The target was a NUMOD4 motif-containing HNH endonuclease from Marinilabiliaceae.

Target sequence: MEIKENLPKTNLRQIFDEEWKEIPYTDFKYEVSNYGRIKSYCYKCHPKGKIIKLGNIKGYNSVNLKIEGEKKTLLIHKLVAEMFLSKENDSFDVVIHKDWNKLNNHVSNLEWCTRQISFDRSKPKLIKGRKKRGRIVTNSKLSQSDVGAIKDMLANGRKQKIIAQLFCVSEMQISRIKNKVSWTEV

Starting minibinder sequence: DEEEEREYEEIIRMMASFNSDDLEVNLDEFLDLLEEIAEDFDDDEEYERYLERLFNSEFWRRFLEDLDESNREFYEDQANNALDFLREERREQ

Co-folded model of the target and the binder:
Amino acid sequence: MEIKENLPKTNLRQIFDEEWKEIPYTDFKYEVSNYGRIKSYCYKCHPKGKIIKLGNIKGYNSVNLKIEGEKKTLLIHKLVAEMFLSKENDSFDVVIHKDWNKLNNHVSNLEWCTRQISFDRSKPKLIKGRKKRGRIVTNSKLSQSDVGAIKDMLANGRKQKIIAQLFCVSEMQISRIKNKVSWTEV
Amino acid sequence: DEEEEREYEEIIRMMASFNSDDLEVNLDEFLDLLEEIAEDFDDDEEYERYLERLFNSEFWRRFLEDLDESNREFYEDQANNALDFLREERREQ
Repeated sequence: MEIKENLPKTNLRQIFDEEWKEIPYTDFKYEVSNYGRIKSYCYKCHPKGKIIKLGNIKGYNSVNLKIEGEKKTLLIHKLVAEMFLSKENDSFDVVIHKDWNKLNNHVSNLEWCTRQISFDRSKPKLIKGRKKRGRIVTNSKLSQSDVGAIKDMLANGRKQKIIAQLFCVSEMQISRIKNKVSWTEV
Repeated sequence: DEEEEREYEEIIRMMASFNSDDLEVNLDEFLDLLEEIAEDFDDDEEYERYLERLFNSEFWRRFLEDLDESNREFYEDQANNALDFLREERREQ
């Protein structure tokens, strides 16, 4: 399936290959498209439905729908995948964005995956910043002179909590300096 | 260490604050937080050991106990996956 680009931001445009499916647990009051648009039939002045504005949660598109008299917040990628894609089985319970663009909710960009597959594609993130930095042995918040001053304060019996407050860092960072795990040059 | 355990409590509170019904969102936020934690470490072994202590802390256990079964399994799996990945990366060096 070809991956398509994001929808235009205006919701007034017709889209040639847009398909709509009703969302069954909404008592037929809402539809979702293969592009991730939401149509509401709750507006009497819009008998053919009104495309409603989407929200955003952590960079992902969301929508508030009235379901069984209650407002519920749903994520667009999950709605599109539920209505337009088949799972092989229940272990495929994560929907991913193939192109890494959280706003591209076209069905061709979405896939049901296992939790392991989702982790495996994202796991380089755990080491990305460390390998790219080429950074010498310093904390981004502390200079080498700061570390020296911290070591002096520790040697003179100052409380780690006080030192952390003075340098605007966590007590954990002070503890690491005290134990000399990351700072051998000062 | 009481200072380190206070930091664990803060981290766990942050995880609880963005836990959702969507596993892509939960994984993204989990890994972003682990990446942010990594910024405080120059040494890969120190970072790995810190995460190991975090995921064995009482704060982590309480966090898991408050979750439904699906989310509990998810976070247990992702924590183990993260540690296994970091251990494998270190052995290959």

All structures, and all gains, losses and neutral outcomes, were computed rather than measured.

The first mutant combined F18L, L31V and F74L and was a far poorer predicted binder than the starting design, which served as the initial reference. In that design, binder Leu31 in helix 2 lay against target Ser122 and Leu126, binder Phe74 in helix 5 rested on target Arg115, and binder Phe18 in helix 1 grazed target Lys58. Each mutation kept a hydrophobic side chain but made it smaller, which may have loosened the packing. The mutant could not be placed reliably on the target, however, and no single mutation could be held responsible.

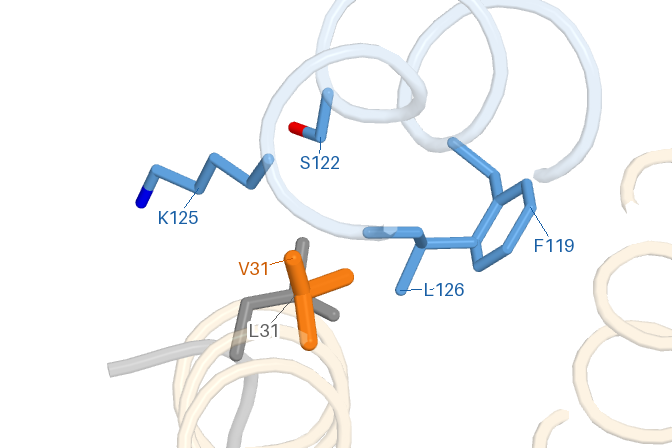
The L31V site, with the old side chain in gray, the new one in orange, and target Phe119, Ser122, Lys125 and Leu126 in blue. Each close-up shows one of several predicted models, with close polar atoms joined by dashes; a bond that most other predictions lack is treated as absent in the text.

The single mutation E46L, in helix 3, made the design much less likely to bind, by the model. Binder Glu46 had formed a salt bridge with target Arg176, which an uncharged leucine could not supply. No dependable complex was obtained, so it was unclear whether the missing charge, the added hydrophobic bulk or something else had caused the decline.

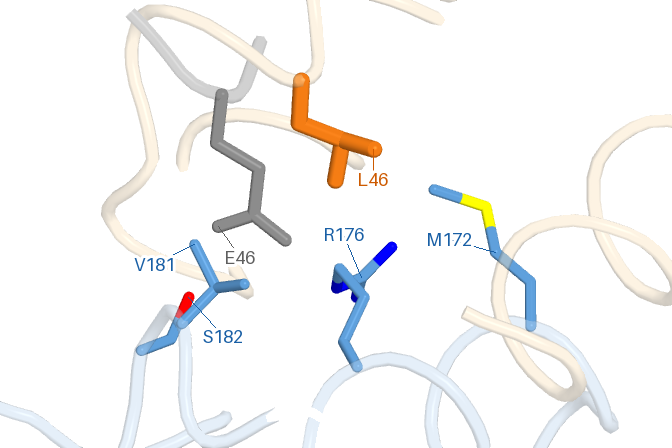
E46L, with the mutant laid onto the reference pose, near target Met172, Arg176, Val181 and Ser182.

A mutant carrying R6L, E29S and E46A was about level with the reference by the score and was not retained. Binder position 6, in helix 1, had no stable target contact before or after. In helix 2, binder Ser29 only brushed target Lys58, with which the glutamate had formed a salt bridge, and binder Ala46 gave up the bridge to target Arg176. Elsewhere, binder Glu24 lost a hydrogen bond to the backbone of target His97, and binder Glu89 its bridge to target Lys131. Unless the mutations offset one another, these interactions were dispensable, suggesting that lost charge alone had not accounted for the E46L result.

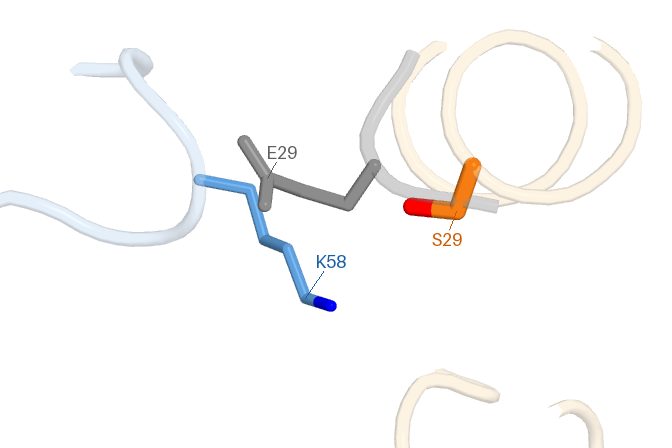
E29S beside target Lys58.

With D22Q, in the loop before helix 2, the design became a poorer predicted binder. Binder Asp22 had contacted target Leu75 and His77 and hydrogen-bonded to the histidine, whereas glutamine kept only the leucine contact. Its neighbours also rearranged: binder Leu23 left target Asp93 and Val94, and binder Glu24 exchanged packing against target Tyr60 for contacts with target Val94 and Val95. The short, charged aspartate probably suited the histidine better and helped to position the start of the helix.

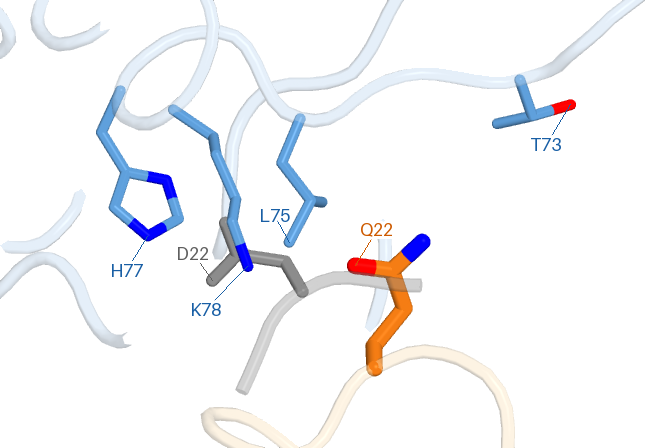
D22Q among target Thr73, Leu75, His77 and Lys78.

Together, E3Y, D32A and F85W gave a mutant that was greatly inferior by the score. In the reference, binder Glu3 in helix 1 had no lasting target contact, binder Asp32 in helix 2 formed a salt bridge with target Lys125, and binder Phe85 in helix 5 sat against target Lys123, Leu126 and Ile127. Removing the charge or crowding this helical surface with a larger ring could each have been harmful, but without a reliable model of the complex neither possibility could be checked.

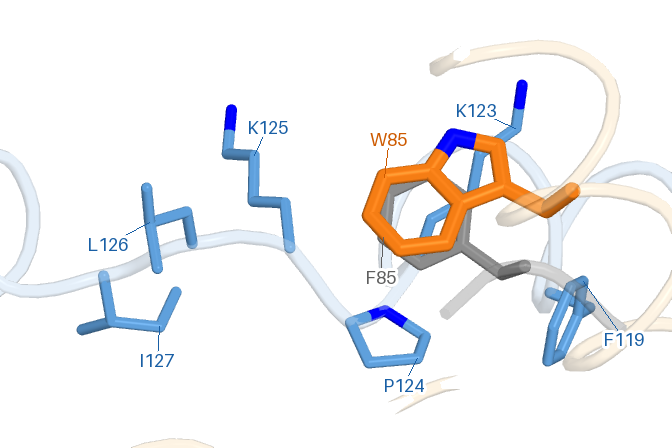
F85W with target Phe119 and the stretch from Lys123 to Ile127.

The combination of L23P, Y50F and E89R was less likely to bind than the reference, by the model. At the start of helix 2, binder Leu23 had touched target Asp93, Val94 and Arg115, of which proline kept only Val94. Binder Phe50 in helix 3 lost the tyrosine's marginal contact with target Met172. In helix 5, binder Arg89 still lay against target Ile127, but the charge reversal removed the salt bridge to target Lys131. Binder Asp22 and Glu24 also lost some packing, so the rigid proline may have disturbed its neighbours, although its effect was not isolated.

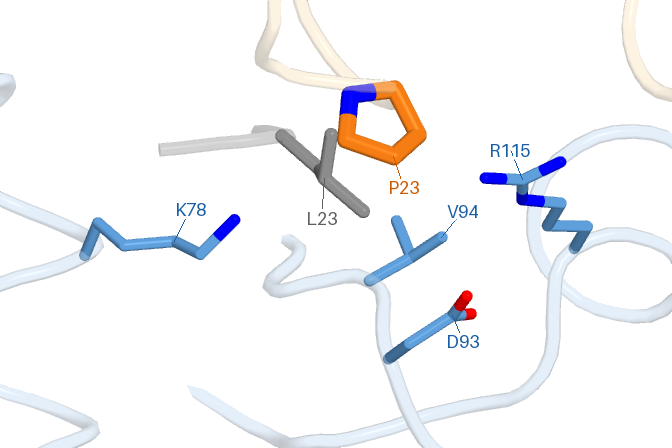
L23P near target Lys78, Asp93, Val94 and Arg115.

Introducing F41I, Y47S and Q78M produced a poorer predicted binder. Binder Phe41, in the loop after helix 2, had leaned on target Arg176 and hydrogen-bonded through its backbone to target Arg130, against which binder Tyr47 of helix 3 also packed. The isoleucine scarcely reached Arg176, the serine made no stable contact, and the backbone of binder Ala38 lost its own bond to target Arg130. In helix 5, binder Met78 kept the glutamine's contact with target Phe119 and added target Arg115. The losses around target Arg130 plausibly outweighed such gains.

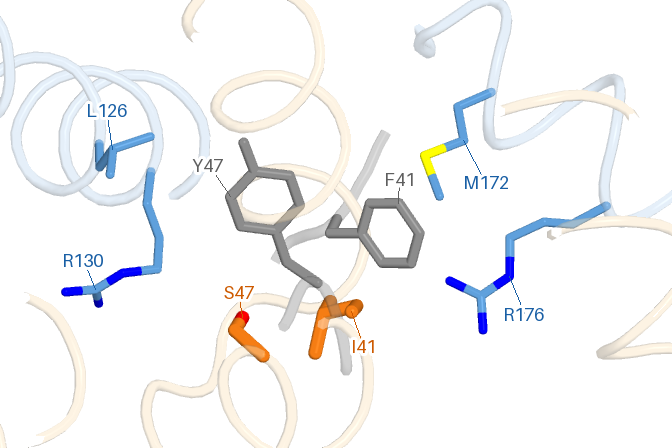
F41I and Y47S with target Leu126, Arg130, Met172 and Arg176.

The mutation D40F, at the end of helix 2, yielded a better predicted binder, which became the reference. Binder Asp40 had only skirted target Gln173 and Arg176, whereas phenylalanine packed against both and against target Met172. Binder Leu31 also gained contact with target Phe119. Despite the nearby positive charge, this patch appeared to favor a large nonpolar residue over an acid, probably because methionine and the carbon chains of glutamine and arginine offer a surface that a ring can cover.

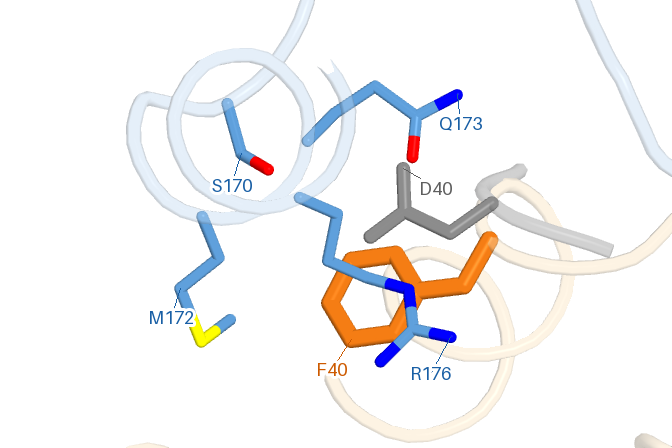
D40F, with the earlier binder laid onto the new pose, beside target Ser170, Met172, Gln173 and Arg176.

On this background, L31S with D42F was far inferior by the score. Binder Leu31 had been seated among target Phe119, Ser122 and Leu126, while binder Asp42, in the loop after helix 2, had only a glancing contact with target Val137. The mutant had no trustworthy placement on the target. A small polar serine would be expected to fill the leucine's largely hydrophobic site badly, and the result echoed that of the mutant containing L31V, although other mutations were present both times.

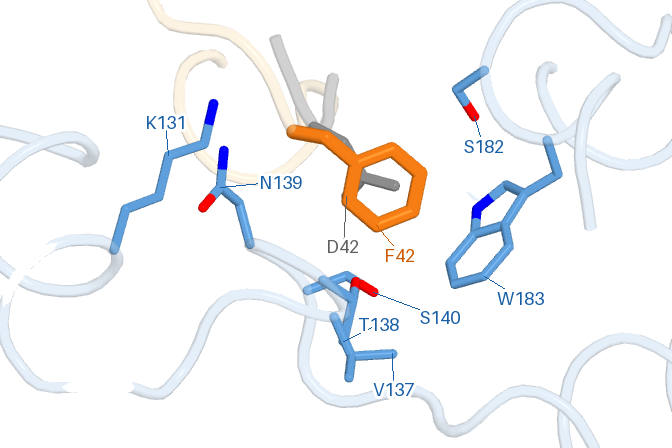
D42F with target residues including Lys131, Val137, Thr138 and Trp183.

The pair L23D and E89V made the design more likely to bind, by the model, and both were carried forward with D40F. Binder Asp23 preserved the leucine's contacts with target Val94 and Arg115 and added a salt bridge to the arginine, though it lay close to the like charge of target Asp93. Binder Val89 touched target Ile127 more lightly than the glutamate had. The new bridge was the most evident explanation, but a contribution from the valine could not be excluded.

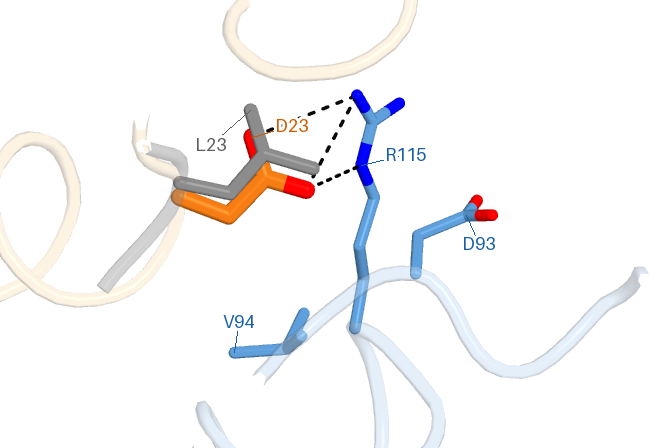
L23D beside target Asp93, Val94 and Arg115.

Adding S20I, E29A and E73K gave a mutant that was superior by the score and replaced the reference. In the loop before helix 2, binder Ile20 came within reach of target Ile57 and Leu75, where serine had made no stable contact. Binder Ala29 retained little of the glutamate's packing against target Lys58, and binder position 73 in helix 5 remained at the fringe of target Arg115. Binder Phe40 regained a contact with target Gln173 that had lapsed in the preceding step, while binder Glu24 lost hydrogen bonds to target His77 and the backbone of target His97. These mixed changes did not clearly explain the improvement.

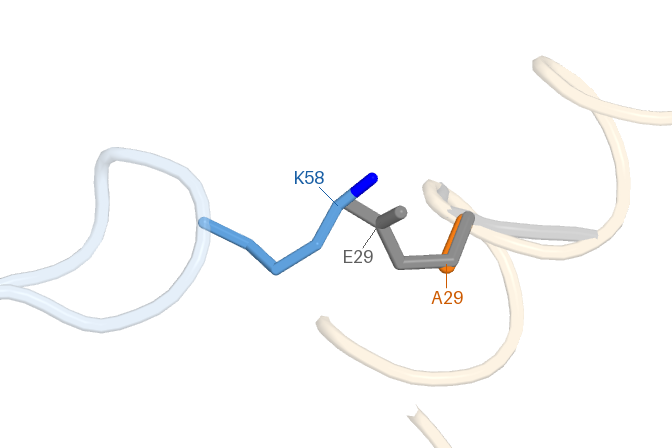
E29A next to target Lys58.

The mutant bearing D23E and N81T was a much poorer predicted binder. Binder Glu23 kept the packing and the salt bridge to target Arg115, and avoided the close approach to target Asp93, yet the backbone of binder Ser70 in helix 5 lost its hydrogen bond to that arginine. In the same helix, binder Thr81 still touched target Phe119 but lacked the asparagine's hydrogen bond to target Gln116. New hydrogen bonds from binder Glu24 and Asp28 did not compensate. Weaker anchoring of helix 5, through either mutation, was a possible cause.

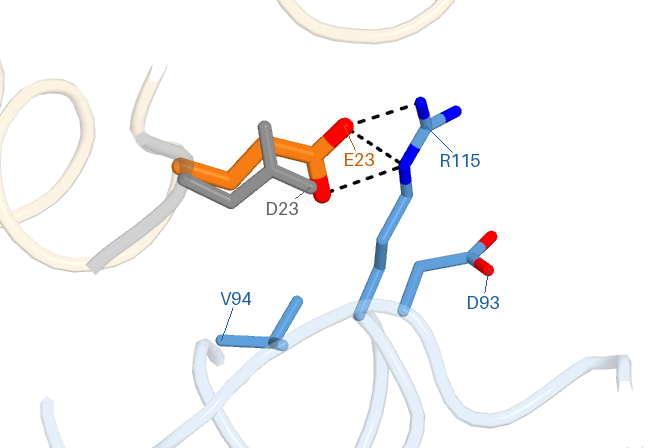
D23E with target Asp93, Val94 and Arg115.

When D22Q was applied to the current reference, the result was inferior by the score. Glutamine again kept the contact with target Leu75 and lost the hydrogen bond to target His77. Binder Glu24 gained a salt bridge with target Lys78 but parted from target Ile96 and His97, and binder Asp28 lost its bridge to target Lys125. The same outcome on two backgrounds strengthened the inference that binder Asp22 helped to organize this region.

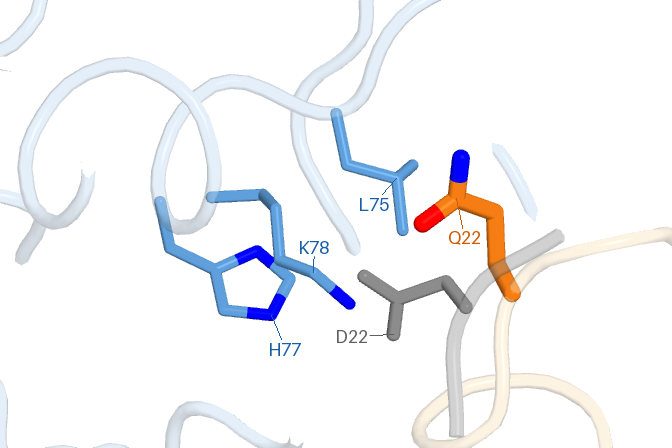
D22Q beside target Leu75, His77 and Lys78.

By the model, E10S together with D23Y left the design less likely to bind. Binder Ser10 in helix 1 lost the glutamate's faint contact with target Met172. Binder Tyr23 lay against target Val94, Arg115 and Ser118, but could not form the aspartate's salt bridge. Although new contacts appeared nearby, hydrogen bonds were lost between binder Ser70 and target Arg115, through the serine's backbone, and between binder Glu24 and target His97. The broader packing seemed an inadequate substitute for these polar interactions, though the two mutations were not separated.

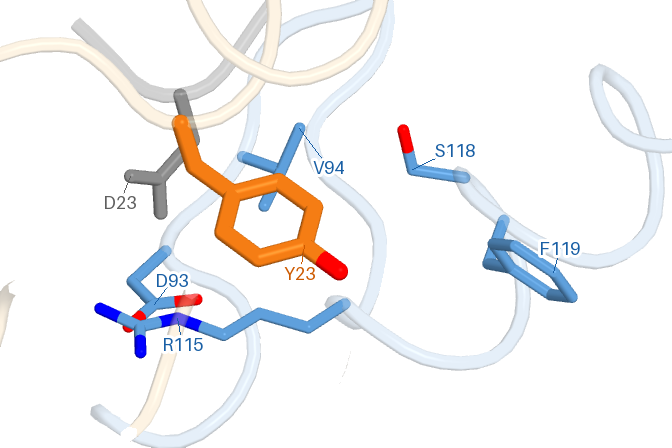
D23Y among target Asp93, Val94, Arg115, Ser118 and Phe119.

The F40M mutant was about as good a predicted binder as the reference, which was kept. Binder Met40 held the contacts with target Met172 and Arg176 but not that with target Gln173. This suggested that nonpolar bulk mattered more at this position than an aromatic ring.

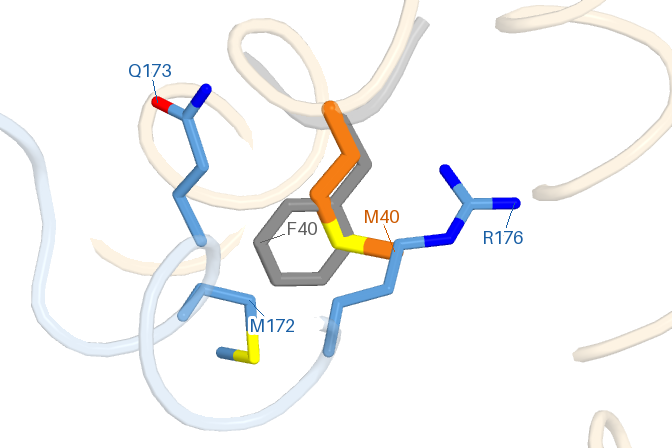
F40M with target Ser170, Met172, Gln173 and Arg176.

The best design overall thus carried S20I, L23D, E29A, D40F, E73K and E89V. It was a far better predicted binder than the starting design, and its interface was modelled with confidence.

Final sequence: DEEEEREYEEIIRMMASFNIDDDEVNLDAFLDLLEEIAEFFDDDEEYERYLERLFNSEFWRRFLEDLDESNRKFYEDQANNALDFLREVRREQ

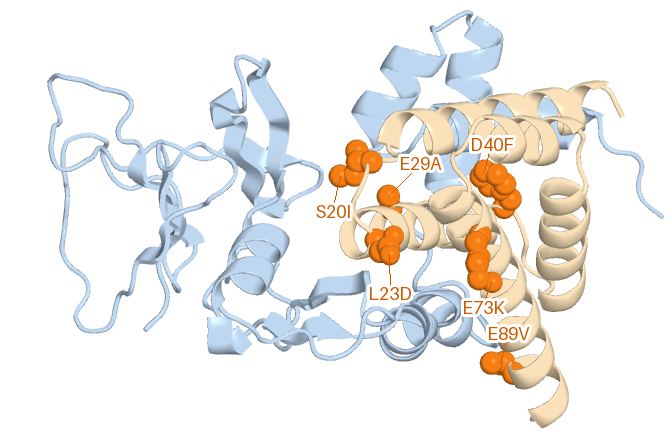
The whole final complex, with the target in pale blue, the binder in pale orange, and side chains that differ from the start as orange spheres.

Taken together, the predictions favored an interface carried mainly by binder helix 2, the loop before it, and helix 5. Its polar part called for acidic binder residues: Asp22 at target His77, Asp23 at target Arg115, Glu24 at target Tyr60 and His97, Asp28 and Asp32 at target Lys125, and, from helix 3, Asp44 at target Arg130. Its nonpolar part called for phenylalanine or methionine at binder position 40, against target Met172 and Arg176, with binder Leu31 and Phe85 covering the surface around target Leu126. Binder Ser70 and Asn81 supplied hydrogen bonds to target Arg115 and Gln116, respectively. Of these preferences, only those at binder positions 22 and 40 rested on single mutations; the others were inferred from combined mutations or modelled contacts.

The predictions argued against glutamine at binder position 22 and leucine at 46. Less directly, they disfavored shrinking binder Leu31, placing proline, glutamate or tyrosine at binder position 23, and stripping contacts from target Arg115, Gln116 or Arg130. Salt bridges from binder positions 29, 46 and 89 appeared expendable, so a charged side chain seemed valuable at particular sites rather than wherever the target offered an opposite charge.